User: The target is ATP synthase subunit delta from Cytophagales: MSELRVASRYAKSLIELAEEKGVLEQVHEDMKLFTSVVSQNRGFQMLLRNPIVKSDKKLAVINGVFKGKVNEMTLAFYNIVARKNRESLLEFIATEFEKQYNLKKGIQRASITSAAPLSAALRQQIGEKLANETGKTIQLEEMIDPSLIGGFVLKVGDKQIDSSVKYSLRKLKNNFKDNSYINKL

The starting nanobody, numbered sequentially, is: QVQLVETGGGLVQPGGSLRLSCAASGFTFSHYGAGWARQVPGKGLEWVSYINVLDNIDYQDSVKGRFTISRDNAKSTVYLQMNSLKPEDTAVYYCATSHHDPRRGGRVNSWGQGTQVTVSS

Advisor: All structures and binding outcomes here are computed, and none are measured.

User: In the binder's CDR3, H100 packs against and hydrogen-bonds to target S39. Is H100Y predicted to bind worse than the starting reference?

Advisor: Yes, far worse. The model finds no reliable pose. The longer tyrosine may not fit where histidine meets the target helix.

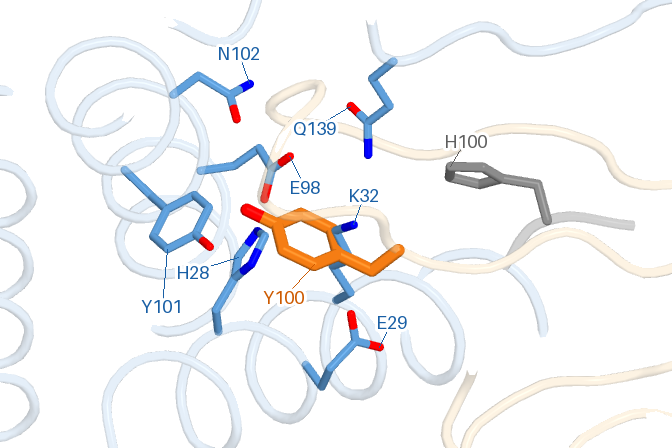
H100Y is overlaid on the earlier pose near target E29, K32 and Y101, with old side chains gray, new ones orange and target residues blue. Each close-up shows one of several predicted models, with close polar atoms joined by dashes; the description keeps to bonds found in a majority of the models.

User: Binder L54, in CDR2, rests on target V37 and N41, while S98 and G105, in CDR3, graze Q40 and M143 respectively. Is L54F/S98H/G105R a poorer binder?

Advisor: Yes, it is predicted to be much poorer, with no dependable placement. Every mutation adds bulk, so crowding is plausible, but none can be singled out.

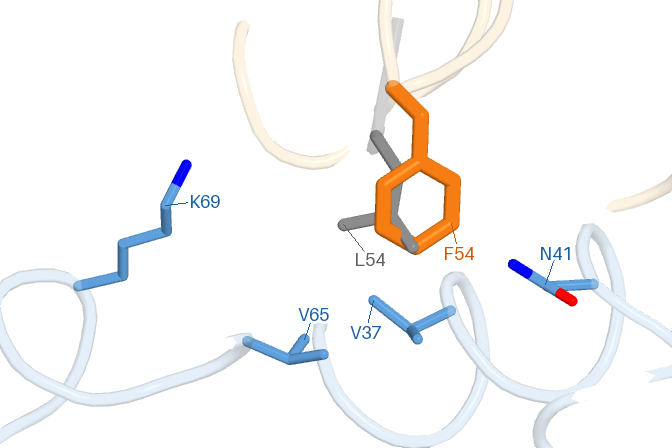
L54F is shown with target V37, N41, V65 and K69.

User: Binder Y32, in CDR1, has no steady contact, V53 packs on target L33 and V37, and S98 brushes Q40. How does Y32F/V53I/S98R compare with the reference?

Advisor: Its predicted affinity falls far short, and its pose is uncertain. Like the previous mutant it enlarges residue 98, which hints at limited room without isolating the cause.

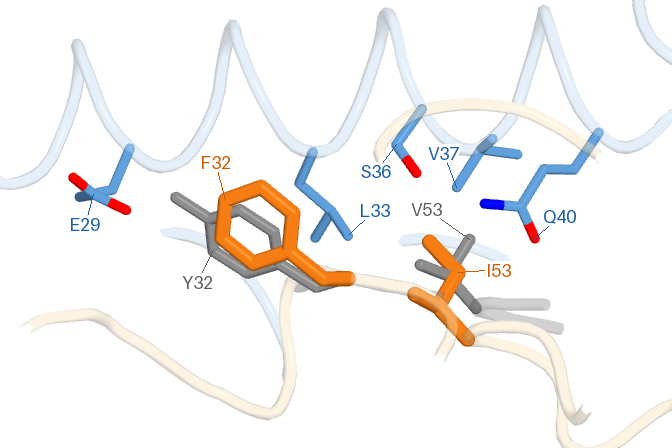
V53I and Y32F are shown with target E29, L33, S36, V37 and Q40.

User: Binder D101, in CDR3, only just reaches target Q40. Is D101N worse at binding?

Advisor: Yes, far worse in the prediction, with no convincing pose. The mutation removes a charge while keeping nearly the same shape, and so slight a contact doesn't explain the loss.

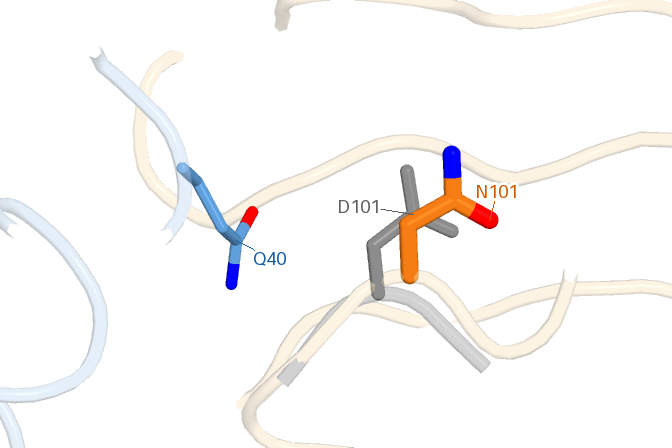
D101N is shown with target Q40.

User: Does D101P, at that same light contact with Q40, make a poorer binder?

Advisor: Yes, a much poorer one is expected, again without a settled pose. Proline restricts the backbone and lacks an amide hydrogen, so it may distort the loop.

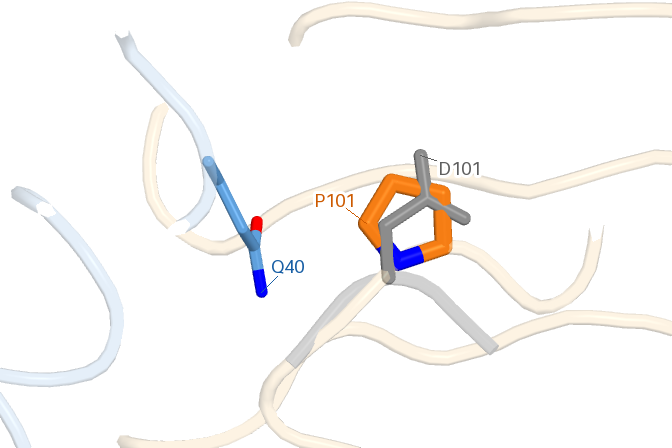
D101P is shown with target Q40.

User: Binder Y32 has no steady partner, and G105 skims target M143. How does Y32A/G105W compare?

Advisor: It outperforms the reference in predicted binding and replaces it. Binder A32 grazes target S36 and W105 packs on I144, although H99 loses its backbone hydrogen bond to Q40. Covering a hydrophobic strand residue with tryptophan plausibly helps, but the two mutations aren't separated.

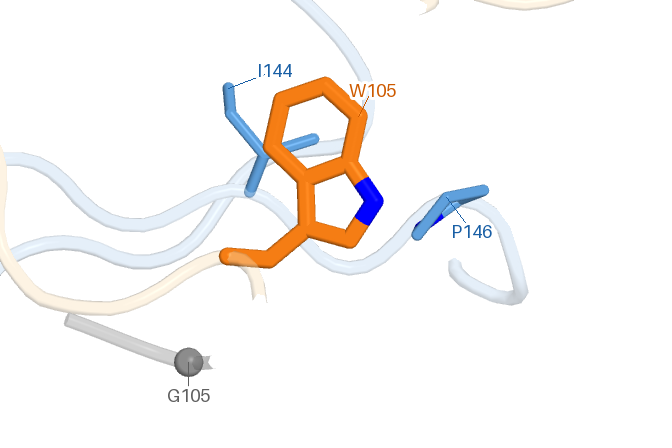
G105W is shown with target I144 and P146.

User: Binder A32 brushes target S36, and D101 brushes S39 and Q40. N52, in CDR2, packs on Q40 and hydrogen-bonds to its backbone and to N41. Is A32Y/N52L/D101L worse at binding?

Advisor: No, it's predicted to be better, and becomes the reference, with W105 retained. Both leucines pack on target Q40, and the restored Y32 grazes S36 and Q40. The hydrogen bonds from binder positions 50 and 52 disappear, while H31 gains one to target E29 and H99 one to S36. Nonpolar packing around Q40 may outweigh the losses, though no mutation earns individual credit. Evidently position 101 can do without a charge here.

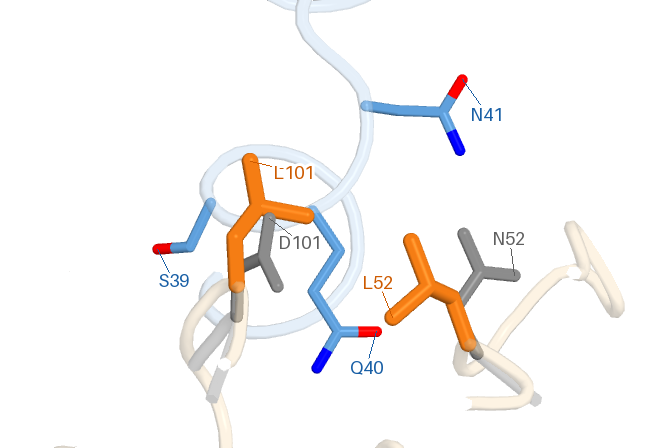
N52L and D101L are shown with target S39, Q40 and N41.

User: Binder H99, in CDR3, packs on target K32 and hydrogen-bonds to S36 and, through its backbone, to Q40. Is H99T a poorer binder?

Advisor: No, it is modelled as about equivalent, so the reference stays. Threonine packs on target S36, and its backbone bonds to S39 and Q40. These contacts may offset what histidine provides.

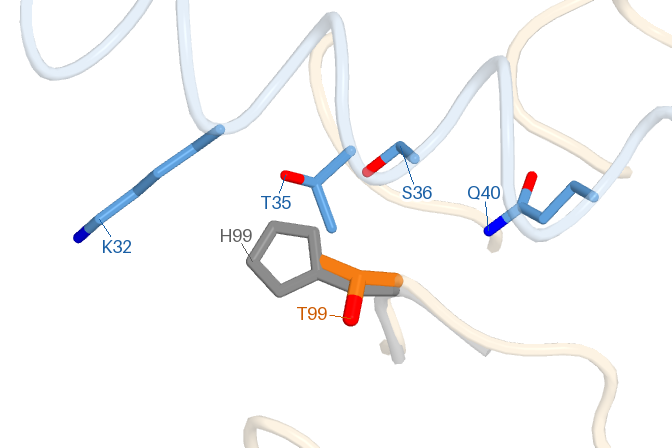
H99T is shown with target K32, T35, S36 and Q40.

User: Binder G33, in CDR1, lightly touches target Q40. How does G33N compare?

Advisor: It falls far short in predicted affinity and has no reliable pose. This spot may lack room for a side chain, or need glycine's backbone freedom.

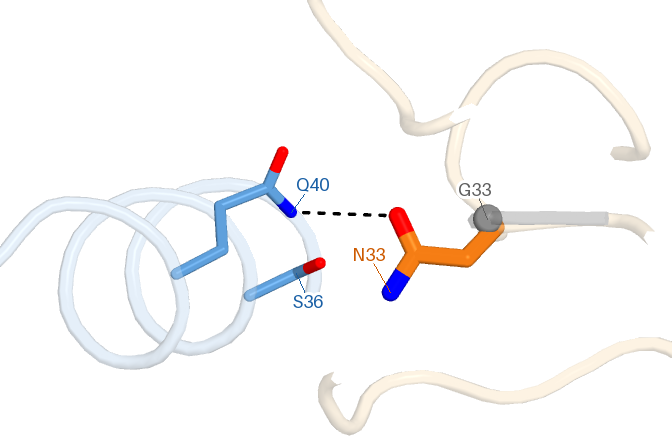
G33N is shown with target S36 and Q40.

User: Binder Y32 grazes target S36 and Q40, L52 packs on Q40, and G106, in CDR3, skims E142 through I144. Is Y32F/L52F/G106R worse at binding?

Advisor: Yes, far worse by prediction. Binder F32 has no steady contact, F52 still packs on target Q40, and R106 only brushes M143 and I144. Binder N109 loses its backbone hydrogen bond to target R123. Replacing glycine might strain CDR3, but the contacts don't explain so large a drop.

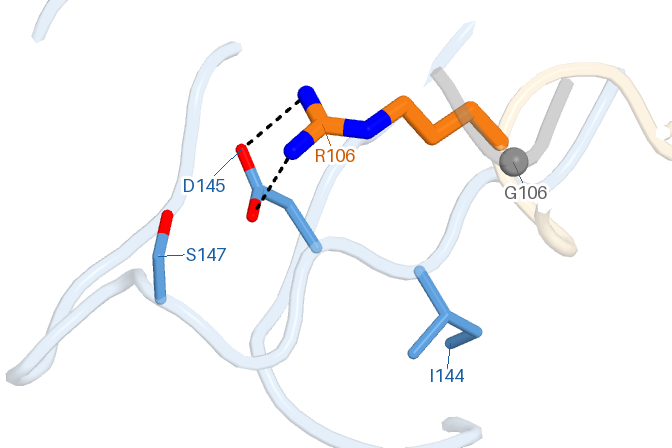
G106R is shown with target I144, D145 and S147.

User: Late in CDR3, binder V108 packs on target E142 and pairs with it backbone to backbone, while S110 grazes R123 and E142. Is V108K/S110K a poorer binder?

Advisor: Yes, it is predicted to be poorer. Both lysines make only glancing contact, without salt bridges to the nearby glutamates. The backbone pairing vanishes, as does binder N109's bond to target R123. Losing hold of the strand is a likely cause.

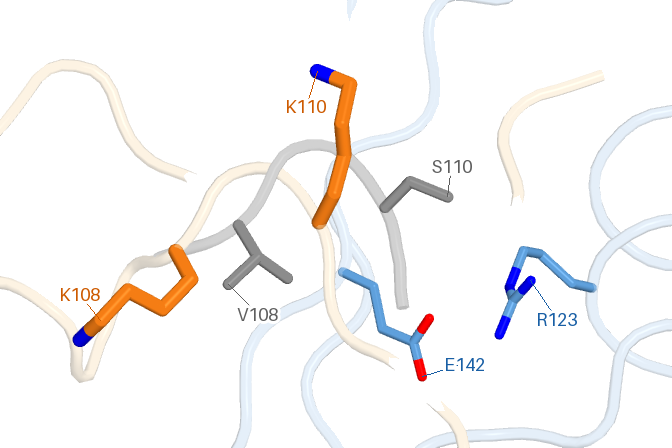
V108K and S110K are shown with target R123 and E142.

User: Binder L52 packs on target Q40, H99 contacts K32, S36 and Q40, and R104, in CDR3, has no steady partner. How does L52N/H99T/R104D compare?

Advisor: It falls short of the reference in predicted binding. Binder N52 regains its hydrogen bonds to target Q40 and N41, T99 packs on S36, and D104 makes no lasting contact. Since H99T alone changes little, suspicion falls on the other two mutations. Recovering hydrogen bonds doesn't guarantee a gain.

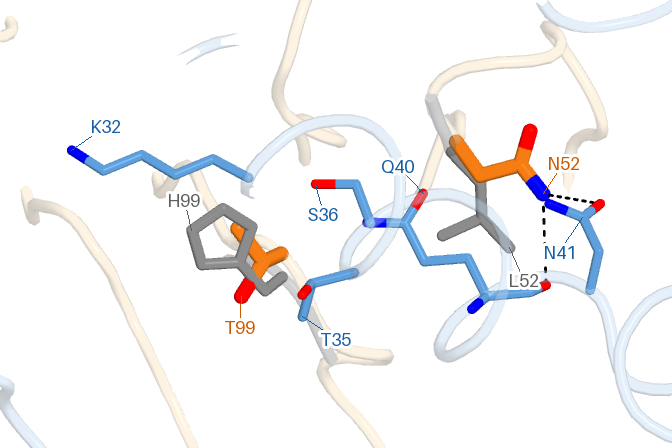
H99T and L52N are shown with target K32, T35, S36, Q40 and N41.

User: With binder H99 still on target K32, S36 and Q40, is H99L worse at binding?

Advisor: No, it's predicted to be better, and is the new reference. Leucine packs on target K32 and T35 and keeps the backbone bond to Q40. The S36 bond goes, as do binder L101's packing on Q40 and N109's bond to R123. Leucine probably suits the nonpolar stem of K32 and the methyl of T35, which the shorter threonine doesn't pack against.

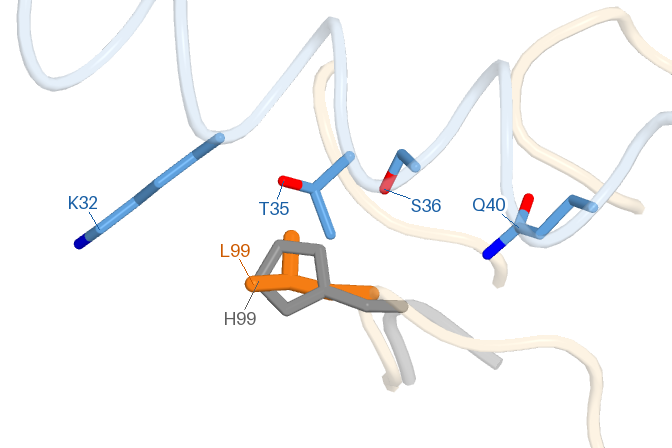
H99L is shown with target K32, T35, S36 and Q40.

User: Binder Y32 brushes target K32 and S36, L99 packs on K32 and T35, and L101 grazes S39 and Q40. Is Y32V/L99M/L101I a poorer binder?

Advisor: No, it is computed to be about equivalent, and isn't carried forward. Binder V32 grazes target S36 and Q40, M99 keeps leucine's contacts, and I101 packs on Q40. Binder W105 gains a backbone bond with target I144, while R107 loses its salt bridge to E141. Similar nonpolar side chains seem to serve, though gains and losses may cancel.

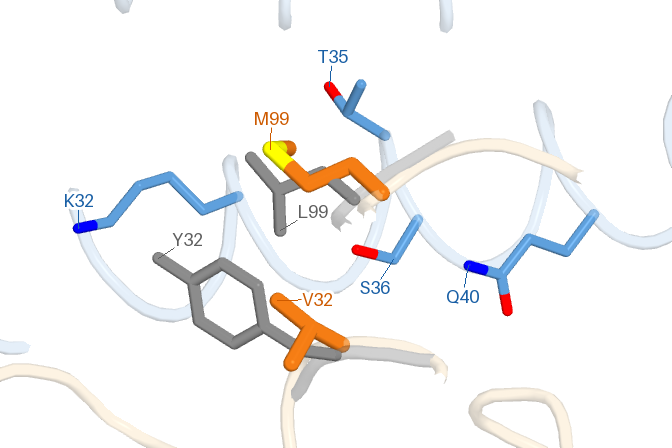
L99M and Y32V are shown with target K32, T35, S36 and Q40.

User: Binder V108 still pairs with the backbone of target E142. How does V108Y compare?

Advisor: It outperforms the reference in predicted affinity and takes its place. Tyrosine keeps the pairing without adding a clear contact, so the contacts don't explain the gain. Like valine it favors an extended backbone, which may help preserve the pairing.

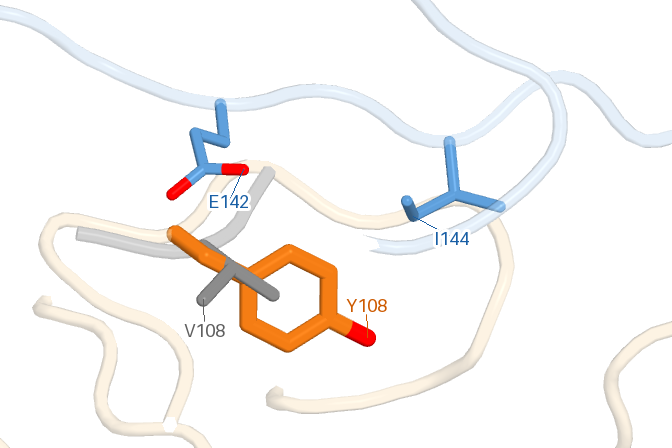
V108Y is shown with target E142 and I144.

User: Which design is best overall?

Advisor: The one carrying N52L, H99L, D101L, G105W and V108Y is predicted to bind far better than the start, with a confidently modelled interface: QVQLVETGGGLVQPGGSLRLSCAASGFTFSHYGAGWARQVPGKGLEWVSYILVLDNIDYQDSVKGRFTISRDNAKSTVYLQMNSLKPEDTAVYYCATSLHLPRRWGRYNSWGQGTQVTVSS

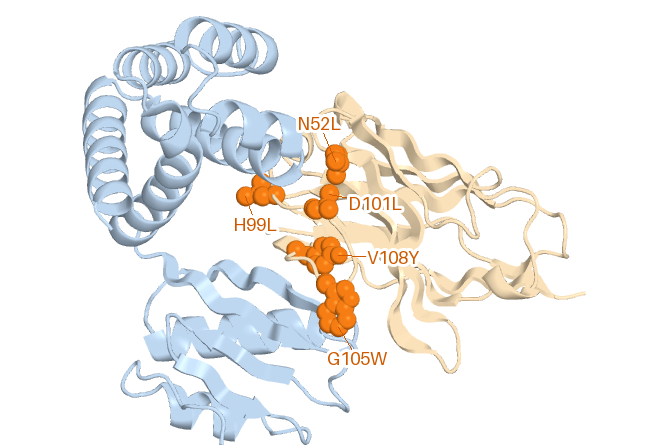
The final complex shows the target in pale blue, the binder in pale orange and the changed side chains as orange spheres.

User: What does this target want from a binder?

Advisor: The predictions favor covering two surfaces. On the target helix from E29 to Q40, they favor leucine at binder position 99 against K32 and T35, and aliphatic residues at 52 to 54 around V37 and Q40. Binder T28 and H31 supply hydrogen bonds to target E29, and the backbone of 98 to 100 bonds to Q40.

Around the target strand from E141 to I144, they favor backbone pairing with E142 from binder position 108, where tyrosine does best of those tried. Binder W105 and framework L45, Y94 and W111 provide hydrophobic cover for target I144 and P117.

They disfavor H100Y, G33N, and asparagine or proline at binder 101. Bulky residues at 98, arginine at 105 or 106, and lysines at 108 and 110 also look unpromising, though each appears only alongside other mutations.